Reshaping a nanobody against a Gaiella cupin protein

The starting design is a 119-residue nanobody, a single antibody domain with three binding loops called CDR1, CDR2 and CDR3. Its target is a cupin domain-containing protein from Gaiella sp., possibly just one domain of it, and at the outset the nanobody has no convincing position on that surface. The structures here are all modelled, so every effect on binding is a prediction, not a measurement.

Target sequence: MDVVDLITLEGRGPAWGAASEELNATLLVWREGEGQPDHVNEERDVALVALEGSGLLVVDGDEHALAAGTLAIVPRGANRSVVAGPDGLRCLTVHRRRGGLGLGDFRGARAGEQGGRG

Starting nanobody: QVQLVESGGGLVQAGGSLRLSCAASGSSIKILMDGWYRQAPGKQRELVATILGERFTFYADSVKGRFTISRDNAKNTVYLQMNSLKPEDTAVYYCRHFLFEKGPDSSYWGQGTQVTVSS

Backbone model:
Amino acid sequence: MDVVDLITLEGRGPAWGAASEELNATLLVWREGEGQPDHVNEERDVALVALEGSGLLVVDGDEHALAAGTLAIVPRGANRSVVAGPDGLRCLTVHRRRGGLGLGDFRGARAGEQGGRG
Amino acid sequence: QVQLVESGGGLVQAGGSLRLSCAASGSSIKILMDGWYRQAPGKQRELVATILGERFTFYADSVKGRFTISRDNAKNTVYLQMNSLKPEDTAVYYCRHFLFEKGPDSSYWGQGTQVTVSS
């Protein structure tokens, strides 16, 4: 069981990550103008929670401001991008683990890392 | 490669207005973020204004209420409307155009345009 203070963790890009049998969680810490260019997650919905700072989330062309306390559920198959505003953006992403509970998923698998892009 | 061309600078009396333009050419990737920065002699370059997408804007405290950033995506041009200018606004103004061609921190700078505000 992981208990962590997401506000005080230091880092840049994927600053922290954890996984369980069902979930992958990643803390993303972006400076001004950083983020993720357009991409699609074909298999999994992603919950994104903005914790500090500001930014812009674009989902299939629709623009959404991000500020502390903003939650977005981005459906699988949607084209999305994120950019951090001038004071940066700290956000948490959570999604299902690849392959769900399949036993083969644990053999040779890397722990804790998500498919997020820096 | 992207080329940025700033225009609209010049000499203006305190209380006056100027509109800066920054036209981007050669862009092949959609741009979500643009900014204006300025550098006075002997000082570090500082943020003036940022626009994310079409409407989400940020301003330095020193310019809030006086300056307005906007973008015309059809022309690949970002603007800075500067009203109620003060001598302390004197600086070289640079536009910055963020591209995600190769990663989240790819950006281009213009050559700069001088703004001088006389008392």

Residues are numbered straight along each chain, without an antibody numbering scheme. Each candidate is made from the current lead and compared with it.

Imagine a binder that differs from the start only by F98L, in CDR3. How would its affinity compare? Predicted affinity is roughly unchanged. Neither the aromatic ring nor the smaller leucine yields a dependable pose, so there are no contacts to compare, and the start remains the lead.

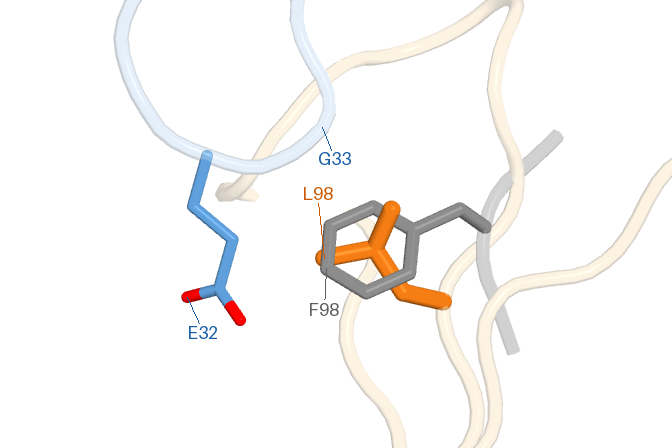
F98L near target Glu32 and Gly33, with the old side chain in gray, the new one in orange and target residues in blue. The close-ups each come from a single predicted structure, whose polar contacts are dashed; a bond that most other predictions lack is treated as absent in the text.

How does L32F, in CDR1, alter the way the binder recognises the target? Modelled recognition is about the same. A larger greasy side chain leaves the binder's placement just as uncertain, and the swap is dropped.

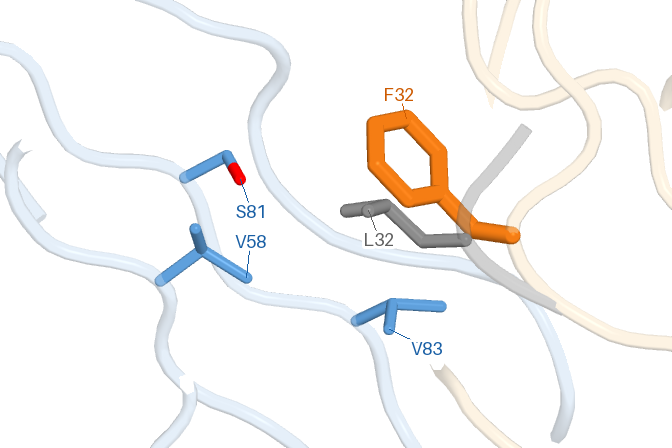
L32F beside target Val58, Ser81 and Val83.

Does F58Y, in CDR2, tighten or loosen the modelled complex? Neither, to any clear degree. Tyrosine adds a hydroxyl to the ring, but the binder still fails to settle, so Phe58 stays.

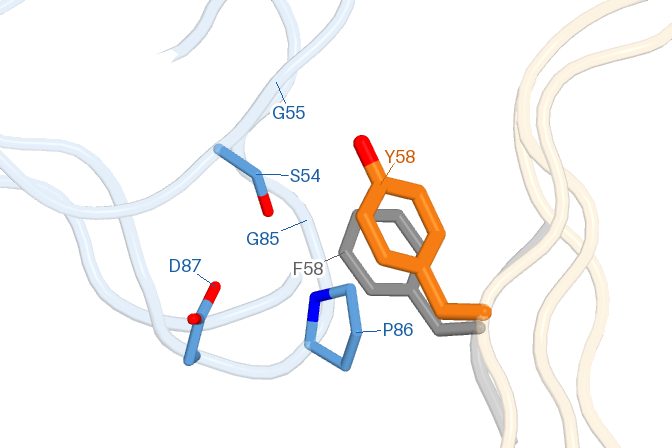
F58Y with target Ser54, Gly55 and Pro86.

What happens to binding with F56V, also in CDR2? It is predicted to go up. The binder now finds a defined position, with its Val56 resting against target Leu56 and Ala65. A short, branched hydrophobic side chain plausibly fits this strand surface where a bulky ring does not. This candidate becomes the current lead.

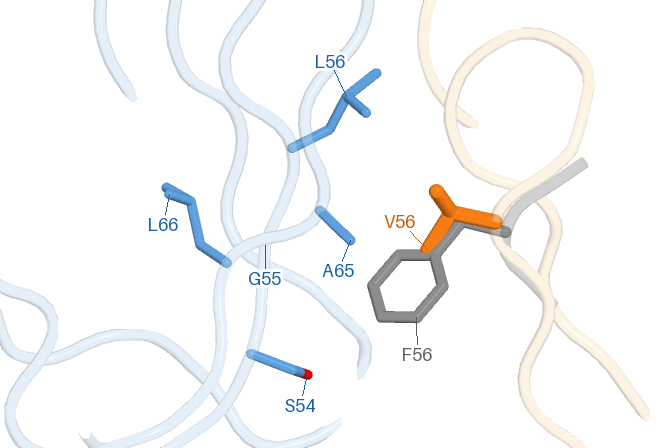
F56V with target Leu56 and Ala65.

What would you expect from F100L, in CDR3? Expect stronger binding, probably. The binder's Phe100 lay against target Pro37 and Val83, and leucine keeps both while also reaching Glu34 and Gly35. Its flexible, nonpolar side chain may follow the surface better than a flat ring. Although binder Glu54 stops nestling against target Glu63, the swap is carried forward.

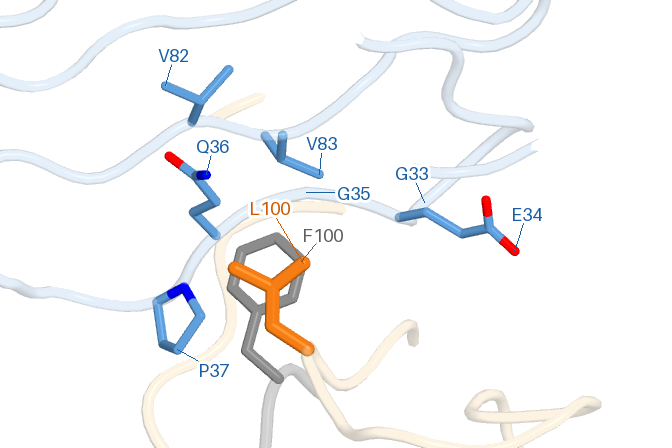
F100L with target Glu34, Gly35, Pro37 and Val83.

Suppose the current lead takes M33L+F98K, in CDR1 and CDR3. How would affinity compare? It is predicted to be lower. The binder's Met33 lay across target Glu32, Val83, Gly85 and Pro86, whereas leucine only grazes Glu32, Gly33, Val83 and Ala84. Binder Lys98 keeps the phenylalanine's contact with target Gly33 but loses Glu32. A new hydrogen bond from binder Arg55 to the backbone of target Glu63 apparently cannot compensate. Either swap could be responsible, and neither is kept.

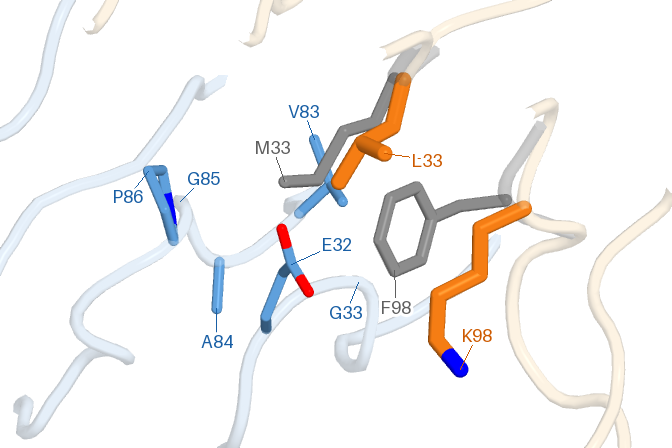
M33L+F98K with target Glu32, Gly33, Val83 and Pro86.

How does T50D, in CDR2, affect recognition? Predicted recognition is far worse. The binder's Thr50 sat against target Pro86, and with aspartate there the complex has no reliable arrangement. A likely reason is the cost of pressing a negative charge against a nonpolar proline ring, close to the target's acidic Glu32. Threonine stays.

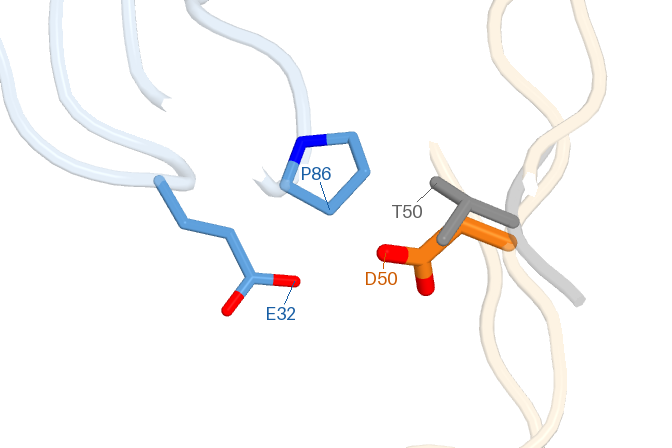
T50D with target Glu32 and Pro86.

Does L100D, in CDR3, tighten or loosen the complex? In the model it loosens it drastically. The binder's Leu100 covered target Glu34, Gly35, Pro37 and Val83, while the aspartate version cannot be placed with confidence. Phenylalanine and leucine both support a docked complex, which suggests that this patch needs a hydrophobic partner and tolerates a buried charge poorly. The lead keeps Leu100.

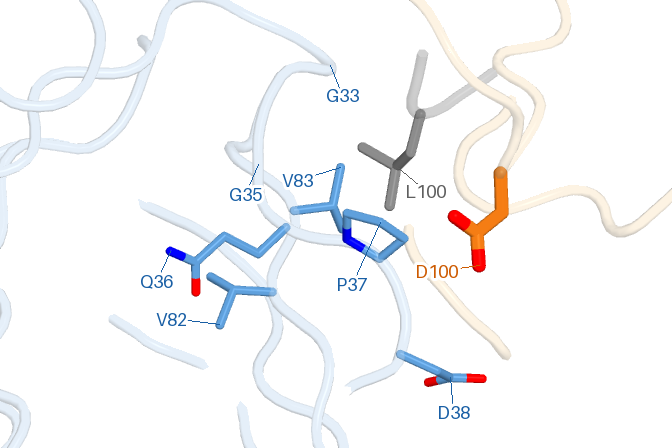
L100D laid onto the earlier design's pose, with target Gly35, Pro37, Asp38 and Val83.

What happens to binding with G53P, in CDR2? It is predicted to fall sharply. The binder's Gly53 only brushed target Leu56 and Glu63, yet proline leaves it without a settled pose. Such light contacts do not explain the loss. Proline may forbid a backbone shape the loop needs, or crowd a close approach to the target. Glycine stays.

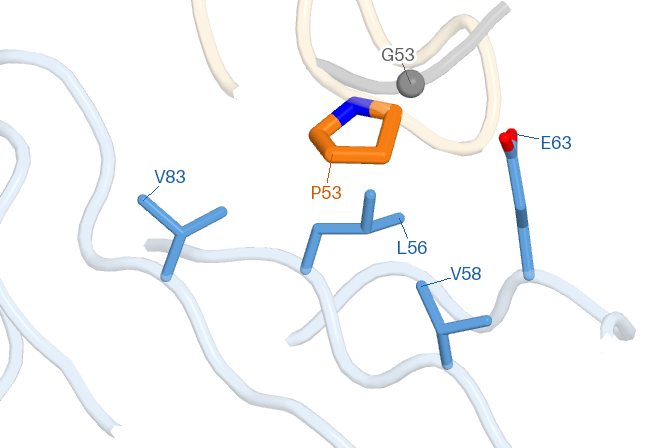
G53P laid onto the earlier design's pose, with target Leu56 and Glu63.

What would you expect from E54R+R55S+K102E+D105T, spread over CDR2 and CDR3? Probably stronger binding. Binder Arg54 keeps the backbone hydrogen bond to target Glu63 and now also lies against that residue, putting a positive charge where a negative one faced the acid. Binder Ser55, like the arginine before it, only skims Glu63.

In CDR3, the binder's Lys102 and Asp105 had no lasting partners. Now its Glu102 meets target Pro37 and forms a salt bridge with Arg117, while its Thr105 sits against target Gly33 and Glu34 and hydrogen-bonds to the Gly33 backbone. Better charge matching plausibly helps, though no single swap can be credited. All four enter the current lead.

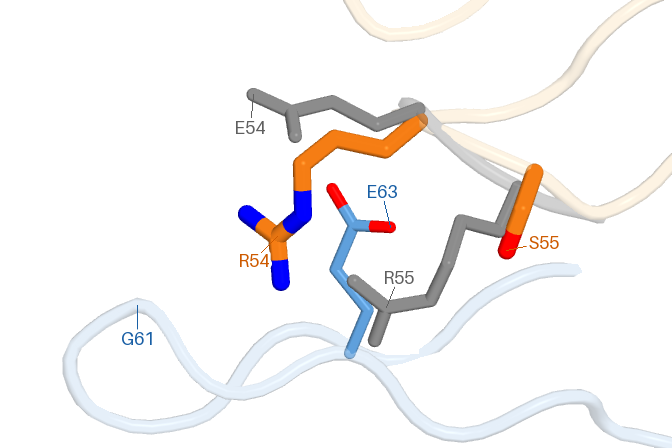
The E54R+R55S swaps with target Gly61 and Glu63.

Imagine M33L+F98K on this updated lead. How would affinity compare? Predicted affinity is much lower. Binder Leu33 only grazes target Glu32, Gly33 and Ala84, giving up methionine's hold on Val83, Gly85 and Pro86. Binder Lys98 stays against target Gly33 and trades the ring's contact with Glu32 for a hydrogen bond to its backbone. Elsewhere, binder Leu32 leaves target Val83 and binder Glu102 loses its bridge to Arg117, suggesting a wider disturbance. The pair is dropped.

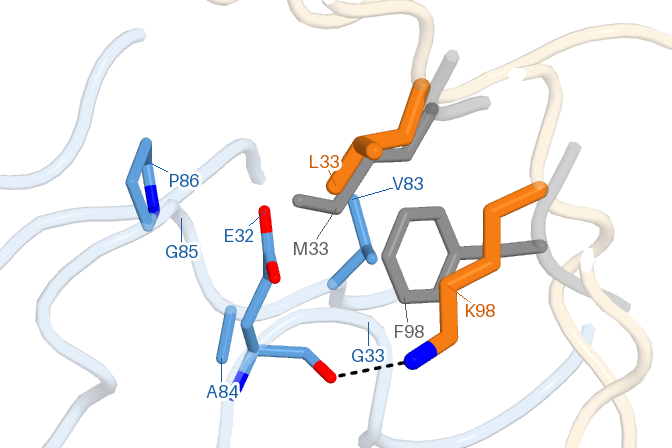
M33L+F98K with target Glu32, Gly33, Ala84 and Pro86.

How does M33L+F58I, in CDR1 and CDR2, change recognition? It worsens in the model. Binder Leu33 holds target Glu32 and Val83 but misses Gly33, Gly85 and Pro86. Binder Ile58 keeps target Pro86 but not Ser54, which the phenylalanine also reached. Both replacements are still hydrophobic, so lost reach is the likelier problem, though the blame cannot be divided here. The lead is unchanged.

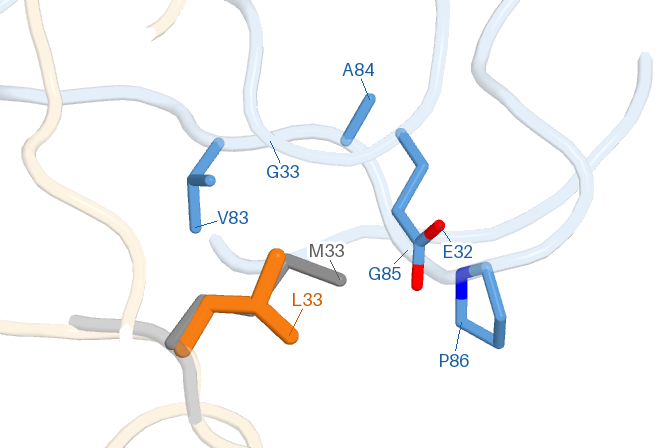
The M33L swap with target Glu32, Val83, Gly85 and Pro86.

Does M33L+L99A, in CDR1 and CDR3, tighten or loosen the modelled complex? It loosens it. Binder Leu33 retains only target Val83 from the stretch that methionine covered. Binder position 99 has no persistent target contact as leucine or alanine. The visible loss is therefore at position 33, although Ala99 could affect the loop's own shape. Neither swap is kept.

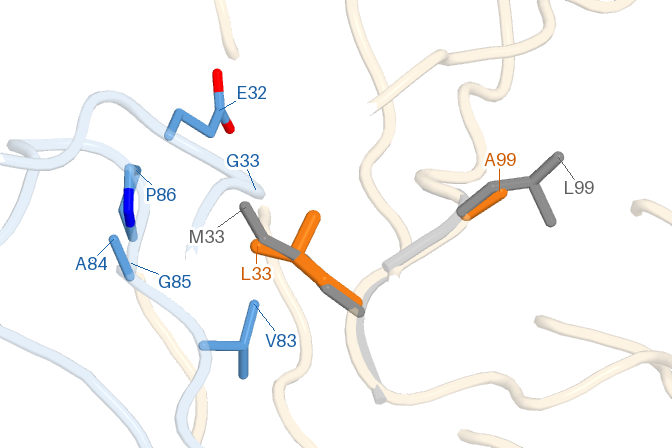
M33L+L99A with target Glu32, Val83 and Pro86.

What happens to binding with E101G+P104G, both in CDR3? It likely goes up. Binder position 101 just brushes target Pro37 before and after, position 104 stays clear of the target, and binder Glu102 actually loses its contact with Pro37. The contacts do not explain the gain. Glycines may let the loop relax, or shedding an acid may help near an acidic surface. Both swaps join the current lead.

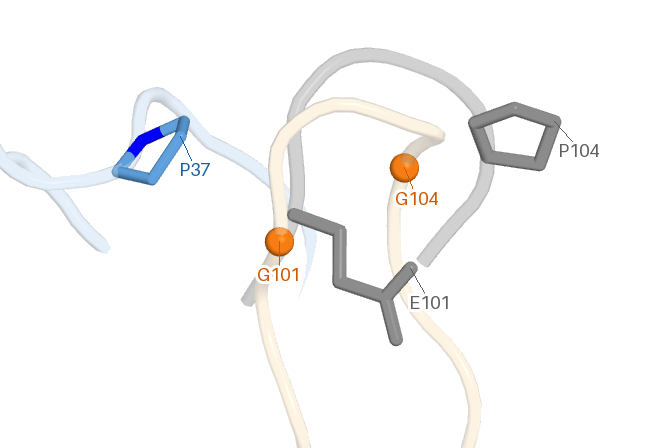
E101G+P104G with target Pro37.

What would you expect from M33L+F98K with those glycines in place? Much weaker binding, most likely. Binder Leu33 keeps only target Glu32. Binder Lys98 forms a salt bridge with Glu32 and a hydrogen bond to its backbone, but leaves Gly33. The binder also loses the hydrogen bond from its Tyr37 to target Glu32, along with contacts from its Leu47 to Pro86 and its Thr105 to Glu34, though its Leu100 picks up Glu34. An attractive charge pair seems a poor trade for so much close fit, and the candidate is set aside.

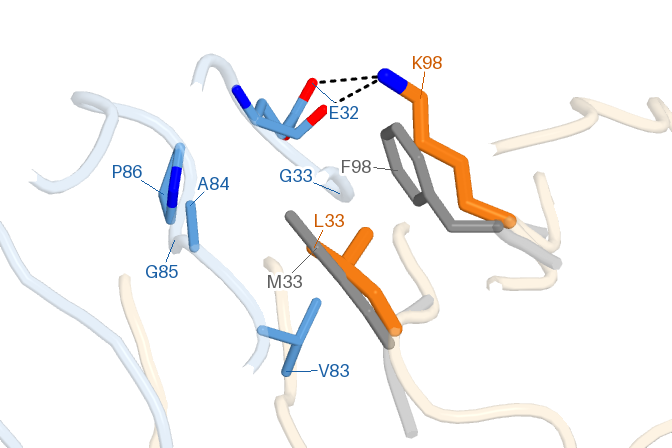
M33L+F98K with target Glu32, Gly33, Val83 and Pro86.

Imagine F58I alone on the current lead. How would affinity compare? It is predicted to be lower. The binder's Ile58 again touches target Pro86 and loses Ser54, despite a new hydrogen bond from binder Arg54 to the backbone of target Gly61. With this swap isolated, the broad ring looks better suited to spanning Ser54 and Pro86, so Phe58 stays.

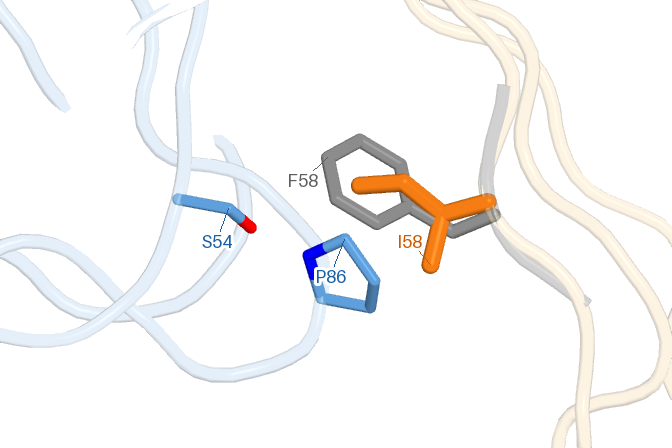
F58I with target Ser54 and Pro86.

How does F98K alone alter recognition? Modelled recognition is far worse. The binder's Phe98 lay firmly against target Glu32 and Gly33, which lysine merely grazes. Binder Met33 also loses target Val83, binder Arg54 its salt bridge to Glu63, and binder Thr105 its contact with Glu34. The ring may brace the wider interface in a way a thin, charged chain cannot. F98K is thus damaging even without M33L, and it is dropped.

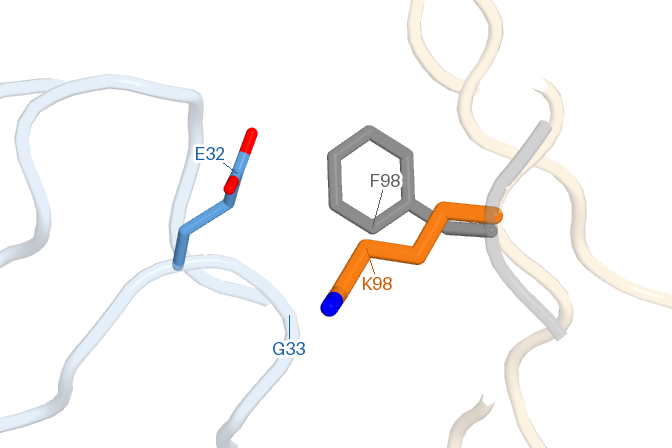
F98K with target Glu32 and Gly33, the old binder laid onto the new pose.

Does L32S, in CDR1, tighten or loosen the complex? The model has it loosening. The binder's Leu32 leaned on target Val83, whereas serine makes no lasting contact. It is probably too short and polar to cover that greasy side chain, so leucine stays.

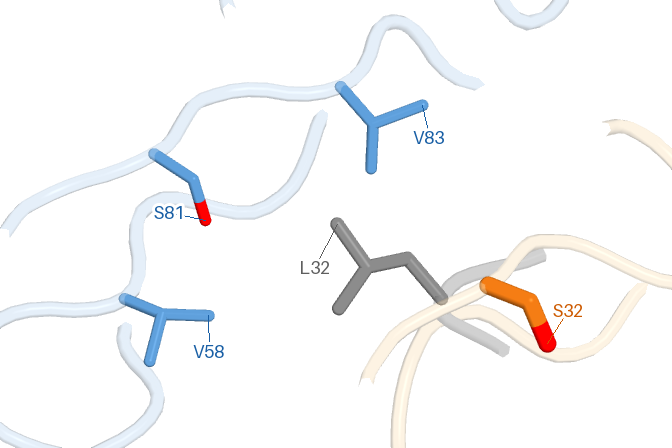
L32S with target Val58, Ser81 and Val83.

The best design overall is the lead carrying E54R+R55S+F56V+F100L+E101G+K102E+P104G+D105T. It has a confidently modelled interface and is predicted to bind far better than the start.

Final nanobody: QVQLVESGGGLVQAGGSLRLSCAASGSSIKILMDGWYRQAPGKQRELVATILGRSVTFYADSVKGRFTISRDNAKNTVYLQMNSLKPEDTAVYYCRHFLLGEGGTSSYWGQGTQVTVSS

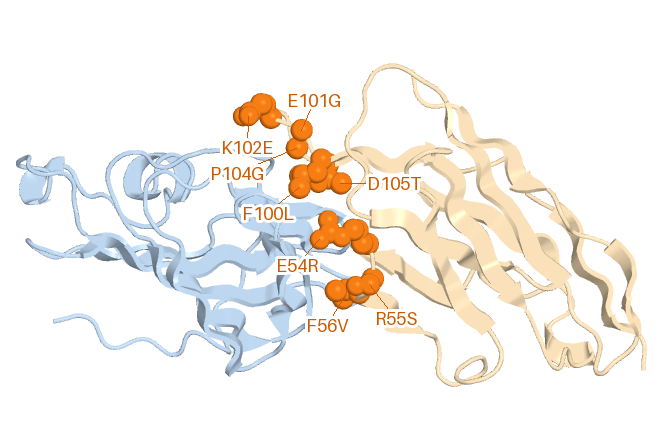
The whole final complex, with the target in pale blue, the binder in pale orange and side chains that differ from the start as orange spheres.

For this target, the predictions favor close, largely hydrophobic cover over the strands and neighboring prolines. Target Val83 is shared by binder Leu32, Met33 and Leu100, with Leu100 extending over target Gly35, Gln36 and Pro37. Target Pro86 is met by binder Met33, Leu47, Thr50 and Phe58. Target Leu56 takes binder Leu52 and the compact Val56, while binder Phe98 lies over target Glu32 and Gly33. Shape matters as well as greasiness: valine beats phenylalanine at binder position 56 and leucine beats it at 100, but the ring beats isoleucine at 58.

Around that core, the modelled interface pairs polar groups with specific partners. Target Glu32 receives a hydrogen bond from the binder's framework Tyr37 and a salt bridge from its Arg96. Binder Arg54 pairs with target Glu63, binder Glu102 with target Arg117, and binder Thr105 with the backbone of target Gly33. Glycines at binder positions 101 and 104 are favored as a pair.

In the binder, the predictions argue against aspartate at 50 or 100, proline at 53, serine at 32 and lysine at 98, even with an acid nearby. They also lean toward keeping the long, unbranched Met33, since every candidate with leucine there fares worse, although that swap is never tried alone.